# Side-chain replacements in a nanobody against a bacterial mRNA interferase

The target is a bacterial mRNA interferase: MVIRKGSLYWVDFSPAKGSDPMGKRPGLVLQNDLLNDSKLNTVIVAAITSTMKFGELPGNVSLHKGEANLPRPSVINMTQIKTVDKRSLKEKIGTLSKDRMAQVHDGLNLIMDLSESLC

The starting nanobody, numbered sequentially rather than by an antibody scheme: QVQLVETGGGLVQPGGSLRLSCTASGFDFRLFAMNWVRQAPGKGLEWLSGIAPVTLRTYYVDSVKGRFTISRDNAKNTLYLQMNSLQPDDTAVYFCARALGFNGGDVDFFPYWGQGTQVTVSS

The two are predicted to dock like this:
């Protein structure tokens, strides 16, 4: 399976072994593709929730039902960034638009204070 | 409580310019994407422009690109829209809107709106 930044996958976030289908949630791959193509066994993802109230939080990005093939209206939760084993990534769901990824990058900059802009 | 108050609308001749302002209160202005949206008579909402809070990246719908300029002054909690080369089809009520989180460009995710300011372009 090819892992790409900006693509969504079903992810087993459970640390317990055994693939419980009810424990899988959508995740957005944030990790650089140079690392995704490497021998590194882990990948950095942002969890996605159908709890739409989280869309009100600064940094988060809301998505429509069907956007990037998501089955429900969803929120990319930028305060739930996790490192998971690449084997925890299951079926690919879809890929975000470039515009949505720009919003995600802005959210990541806020959450991690990556910008040292002089503004 | 979130409050957004637009000012600067009015009557202008074709080819003219206006500068709209939106004063924000009730939230930390620095943390939110801000947007301009308009509604022409008998039409739906049209998103025009947005500005990100941290990176200050600006976004425009193609029909206003090069004519309209969005900016913000975080010290004054104020959003601006400089509108140049106005034409009669720019006639509309112009709204300031705060997005949910970081959703720019998508009015479905704008929970907070001002009352709007009328812009009329006619001879």
């Amino acid at each position: 399976m090819v892992i790409r930044k900006g693509s969504l996958y079903w992810v087993d976030f459970s640390p317990a072994k055994g693939s419980d289908p009810m424990g899988k949630r959508p995740g957005l791959v944030l990790q650089n593709d140079l690392l995704n193509d490497s021998k590194l066994n882990t990948v950095i993802v942002a969890a996605i929730t159908s709890t739409m109230k989280f869309g009100e939080l600064p940094g988060n990005v809301s998505l429509h039902k069907g956007e990037a093939n998501l089955p429900r209206p969803s929120v990319i939760n930028m305060t739930q960034i996790k490192t998971v084993d690449k084997r925890s990534l299951k079926e690919k769901i879809g890929t975000l638009s470039k515009d949505r990824m720009a919003q995600v990058h802005d959210g990541l900059n806020l959450i991690m204070d990556l910008s040292e802009s002089l503004c | 409580q979130v409050q957004l108050v637009e000012t600067g609308g009015g009557l202008v001749q074709p080819g003219g310019s206006l500068r709209l302002s939106c004063t924000a209160s009730g939230f930390d202005f620095r943390l939110f994407a801000m947007n301009w949206v308009r509604q022409a008579p008998g039409k739906g909402l049209e998103w025009l422009s947005g500005i990100a809070p941290v990176t200050l990246r600006t976004y425009y719908v193609d029909s206003v690109k090069g004519r309209f300029t969005i900016s913000r002054d975080n010290a004054k909690n104020t959003l601006y829209l400089q509108m140049n080369s106005l034409q009669p089809d720019d006639t509309a009520v112009y709204f300031c809107a705060r997005a949910l989180g970081f959703n720019g460009g998508d009015v479905d995710f704008f929970p907070y709106w001002g009352q709007g300011t009328q812009v009329t372009v006619s001879s």

Every structure and binding effect described here is computed, not measured.

1. How should the G104->L + F109->S mutant rank against the starting nanobody? Below it, by prediction. In the parent sequence's CDR3 loop, the G104 backbone hydrogen-bonds to target Q103, while F109 rests against target S62, L63 and H64. The mutant cannot be placed reliably on the target, and neither replacement can be blamed separately. Both are dropped.

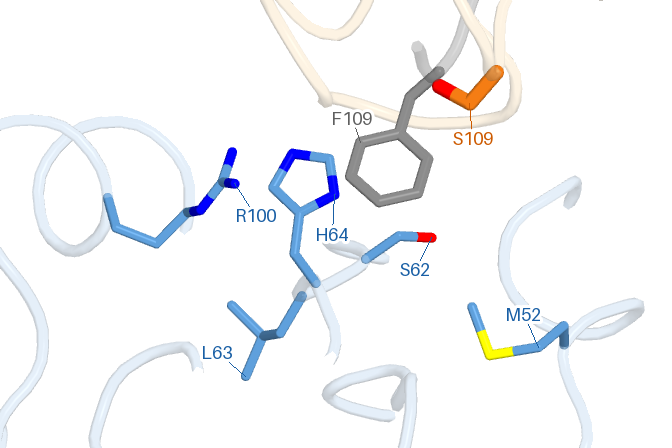
F109->S near target S62, L63 and H64, with the old side chain gray, the new one orange and target residues blue. Here and below, any dashes link polar atoms that lie close in one sampled model; some don't hold up in repeat predictions, and the text doesn't count them.

2. What is the expected effect of G104->I on binding? It is expected to enhance binding greatly. Isoleucine keeps the backbone hydrogen bond to target Q103 and also packs against that residue, plausibly filling space that glycine leaves empty. Elsewhere, binder A52 gains contact with target D106, and binder R57 with target A102. This mutant becomes the parent sequence.

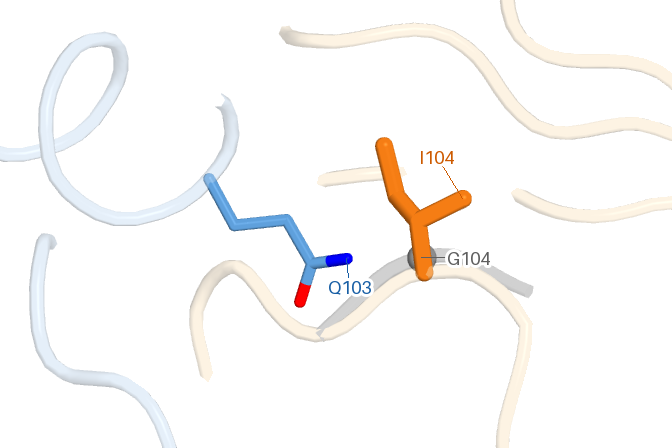
G104->I beside target Q103.

3. Does T55->M + R57->G weaken binding? Yes, it is predicted to. In CDR2, T55 hydrogen-bonds to target D106 and touches both it and target N109, while binder R57 lies against target A102. Neither new residue holds a steady contact. Those losses probably explain the decline, though each replacement's share is unknown. The parent sequence stays.

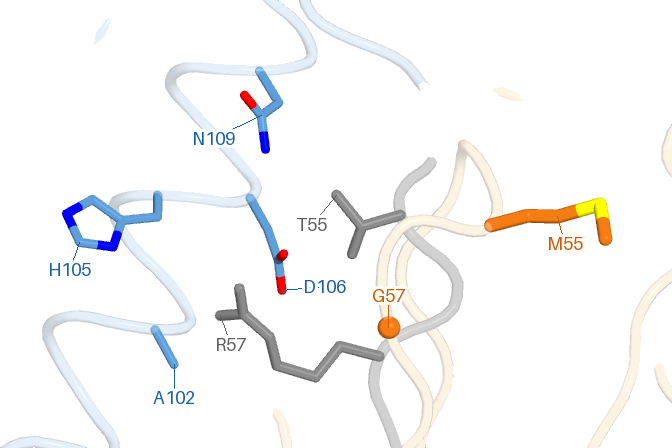
T55->M + R57->G near target A102, H105, D106 and N109.

4. Does N103->T raise binding? No, it lowers predicted binding and is discarded. In CDR3, N103 packs against target V61 and S62 and hydrogen-bonds to the S62 backbone. Threonine keeps the bond but loses the packing, suggesting that its shorter, branched shape fits this strand less well. New contacts from neighboring residues to target R100 and H64 do not compensate.

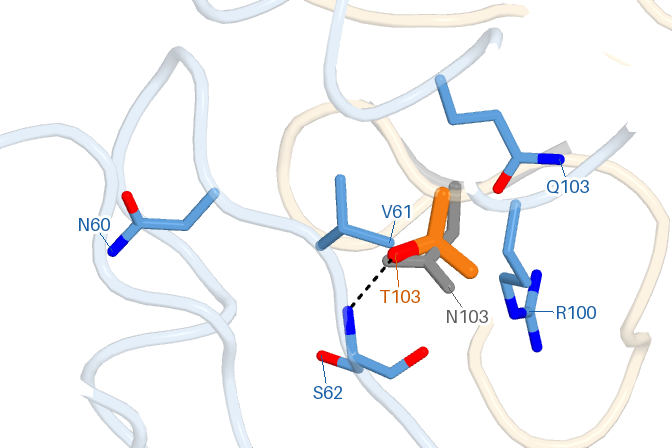
N103->T alongside target N60, V61 and S62.

5. How does N103->D compare with the parent sequence? It is predicted to underperform by a wide margin, so asparagine stays. No trustworthy pose shows what becomes of the contacts with target V61 and S62. Aspartate has nearly asparagine's shape, so the likely problem is chemical: it adds a negative charge and cannot donate a side-chain hydrogen bond.

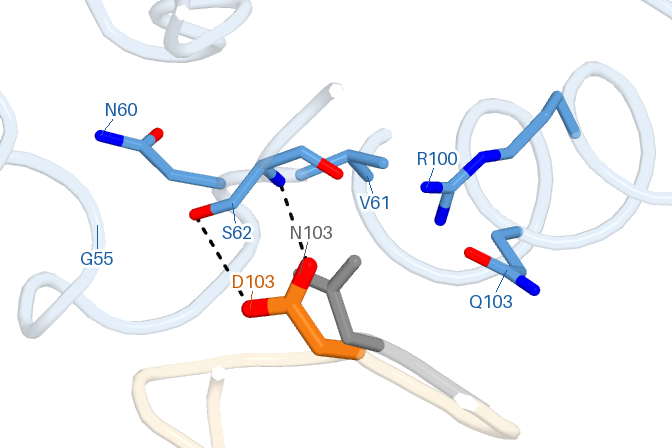
N103->D with target V61, S62, R100 and Q103.

6. Is A52->V predicted to strengthen or weaken binding? Neither; it stays about the same. Both side chains at this CDR2 position touch target D106. Binder R98 gains a salt bridge to target E56 and binder D106 packs against target H64, but binder R57 and F102 lose their respective contacts with target A102 and P58. These shifts may cancel out. Alanine is retained.

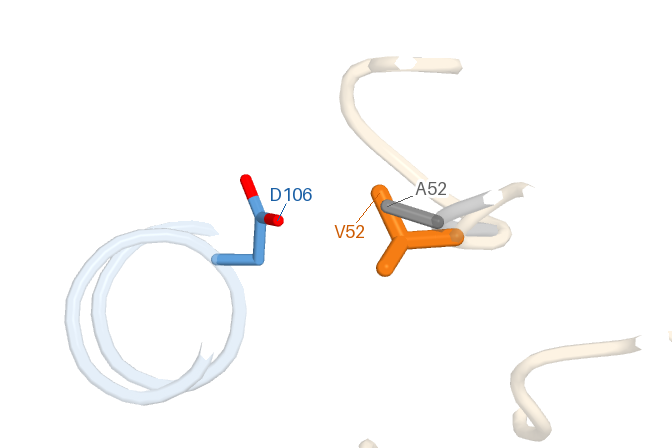
A52->V next to target D106.

7. Where should G101->K rank against the parent sequence? Far below it in predicted binding, so glycine stays. This CDR3 residue forms a backbone-to-backbone hydrogen bond with target G55, whereas the lysine mutant has no dependable modelled pose. Such a close approach may leave no room for a long side chain, or may require a backbone shape that favors glycine.

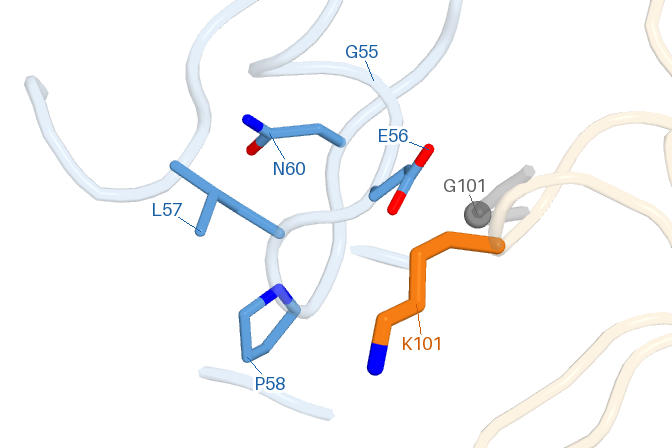
G101->K near target G55, E56, L57 and P58.

8. What should we expect F109->T to do to binding? It is expected to diminish it. The phenylalanine ring spans target S62, L63 and H64, while threonine only grazes H64. Binder D108 also loses its packing on that histidine, as binder D106 gains some. A small polar side chain may suit this spot poorly, and the replacement is not kept.

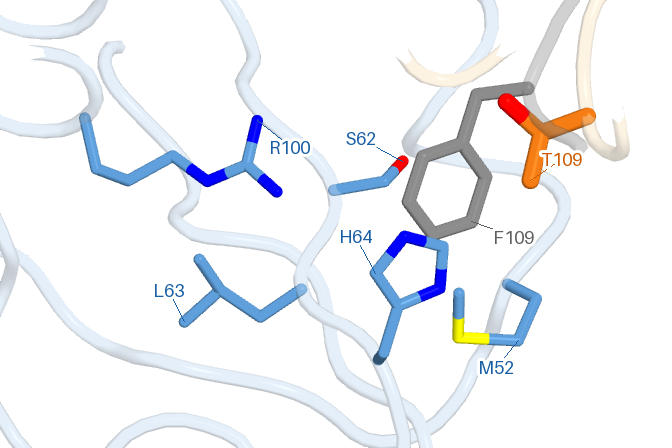
F109->T beside target S62, L63 and H64.

9. Does N103->M weaken binding? Yes, the predicted loss is large, and the parent sequence stands. Methionine still packs against target V61 and S62 but gives up the hydrogen bond to the S62 backbone. Taken with threonine and aspartate, this suggests that the position needs both a hydrogen-bond donor and a good fit, with the donor mattering more.

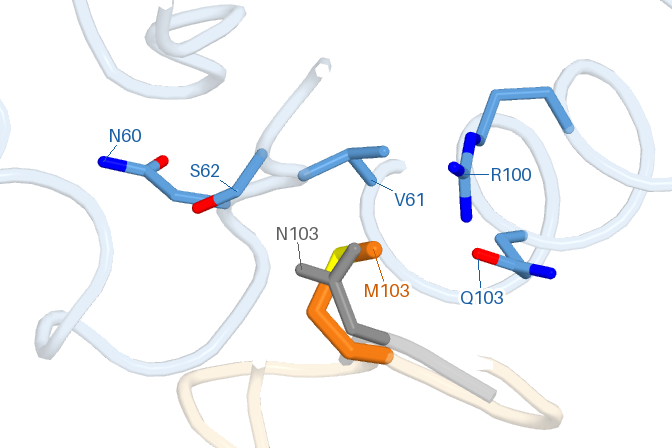
N103->M alongside target N60, V61 and S62.

10. Does F102->D + F109->I raise binding? It does, by prediction. In CDR3, F102 touches target P58, G59, D106, G107 and L110. Aspartate packs against only G59 and D106 of these, but keeps the backbone bond to target N60 and adds a hydrogen bond to the target G107 backbone. Binder I109 merely brushes target S62, and binder D108 leaves target H64. Meanwhile, binder F32 meets target P58 and binder R57 meets target D106. This comparison alone cannot divide the credit, and both replacements enter the parent sequence.

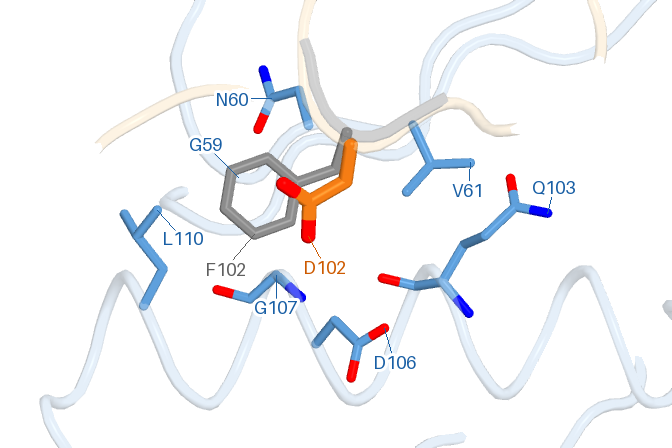
F102->D among target G59, N60, D106, G107 and L110.

11. How does I109->F fare against the parent sequence? It probably matches it in predicted binding, so isoleucine stays. The ring recovers its contacts with target S62, L63 and H64, and binder D108 returns to target H64, without evident benefit. That points to F102->D as the source of the previous gain.

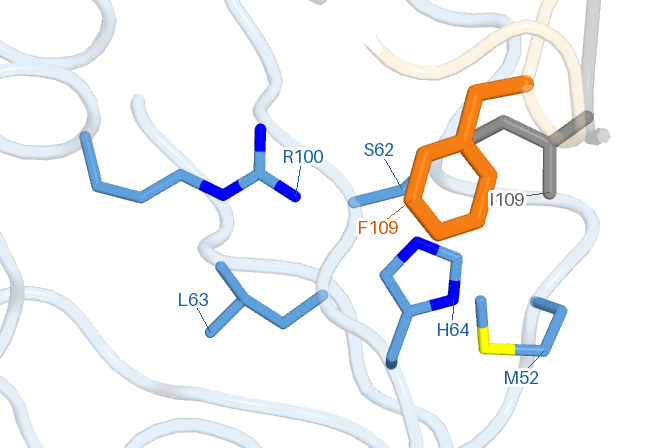
I109->F near target S62, L63 and H64.

12. Is D102->Q predicted to strengthen or weaken binding? It is predicted to strengthen it, and joins the parent sequence. Glutamine preserves the backbone bond to target N60 and the contact with target G59. It packs against target G107 instead of hydrogen-bonding to it, and no longer touches target D106. Removing a negative charge near that target aspartate may relieve repulsion while keeping the position polar.

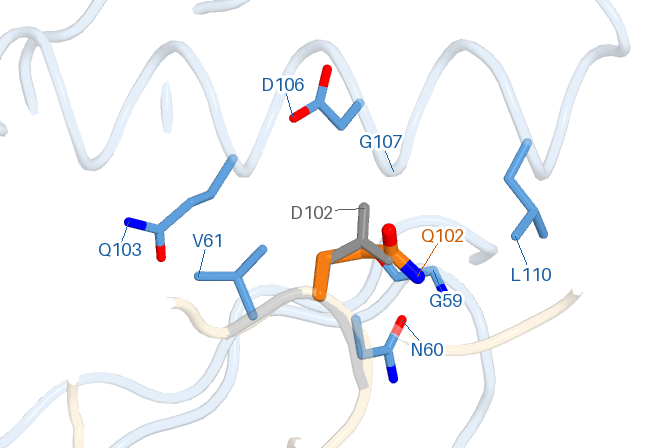
D102->Q among target G59, N60, D106 and G107.

13. How should I104->L rank against the parent sequence? Below it in computed binding, so it is set aside. Leucine still packs against target Q103, but the backbone hydrogen bond to that residue disappears. The two side chains are the same size, so isoleucine's branch nearer the backbone may hold the loop in a better position for bonding.

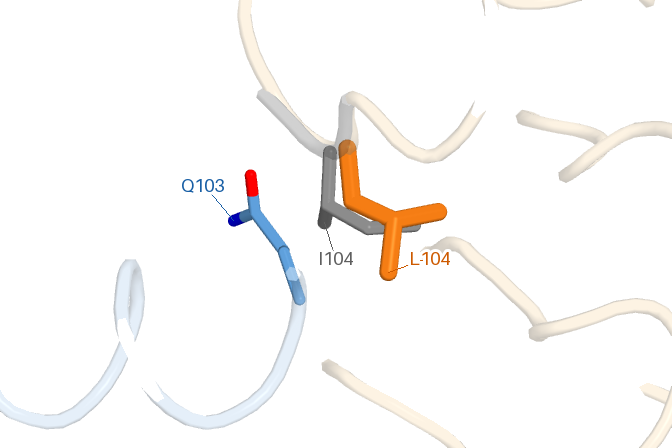
I104->L beside target Q103.

14. What is the expected effect of I109->F now that the binder carries Q102? Essentially none, and isoleucine remains. It only skims target S62 and H64, whereas phenylalanine packs against both and target L63, and restores the contact between binder D108 and target H64. Since extra packing here again brings no gain, contacts alone do not explain threonine's earlier decline. Its polarity, or the different parent sequence, may matter.

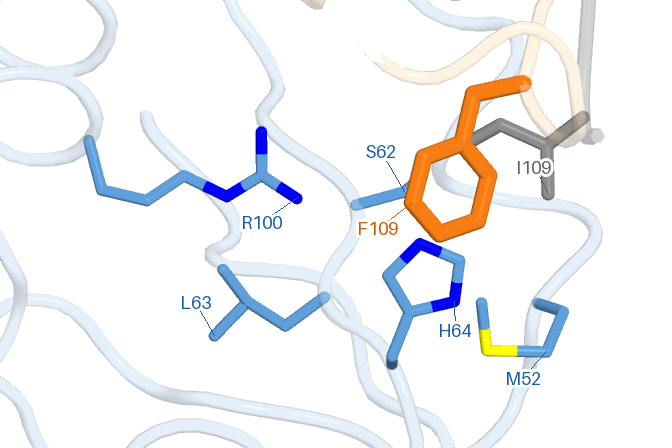
I109->F with target M52, S62, L63 and H64.

15. Does Y59->L weaken binding? No, predicted binding looks unaffected. In CDR2, Y59 touches target A102 and hydrogen-bonds to target D106, while leucine makes no lasting contact. Binder T55, N103 and I104 also lose packing against target D106, V61 and Q103, respectively. The contacts do not explain why this costs so little. Tyrosine is retained.

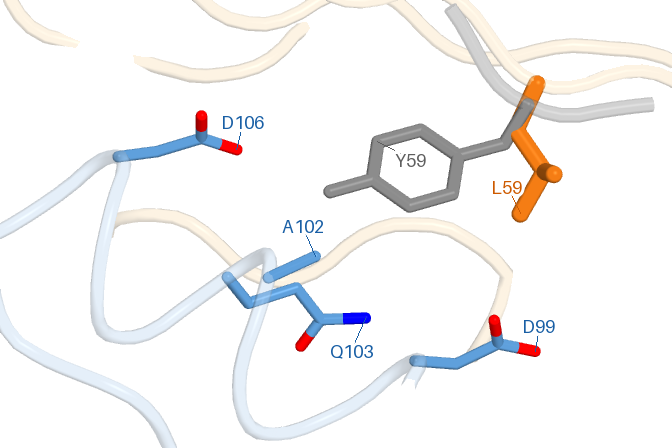
Y59->L near target D99, A102, Q103 and D106.

The best design overall is mutant 12, which carries F102->Q + G104->I + F109->I and is predicted to bind far better than the start: QVQLVETGGGLVQPGGSLRLSCTASGFDFRLFAMNWVRQAPGKGLEWLSGIAPVTLRTYYVDSVKGRFTISRDNAKNTLYLQMNSLQPDDTAVYFCARALGQNIGDVDIFPYWGQGTQVTVSS

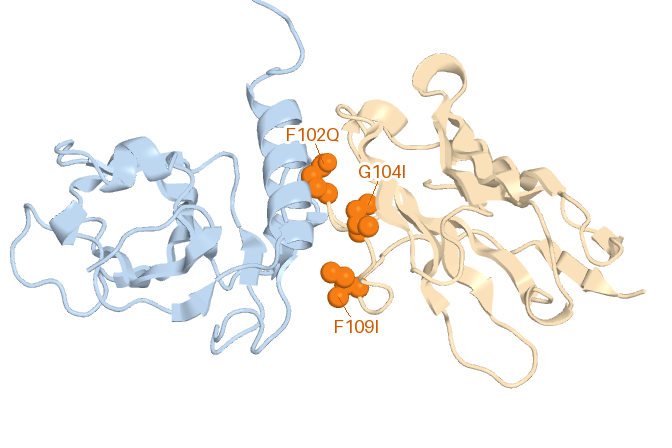
The final complex, with the target pale blue, the binder pale orange and side chains that differ from the start as orange spheres.

What does this target want from a binder? The predictions favor an interface carried by CDR3 positions 101 to 104, which hydrogen-bond to target G55, N60, S62 and Q103. They favor glycine at 101 and a polar residue at 102, with neutral glutamine ahead of aspartate. Position 103 does best with asparagine, which both packs and bonds, and 104 with isoleucine, which adds packing while preserving its backbone bond.

Around this core, the predictions support keeping binder T55 and R57 together against the target helix bearing A102, D106 and N109. Binder position 109 accepts hydrophobic isoleucine or phenylalanine, 52 tolerates valine, and 59 tolerates leucine. The computed results argue most strongly against lysine at 101 and aspartate or methionine at 103, and they also disfavor threonine at 103 or 109 and leucine at 104.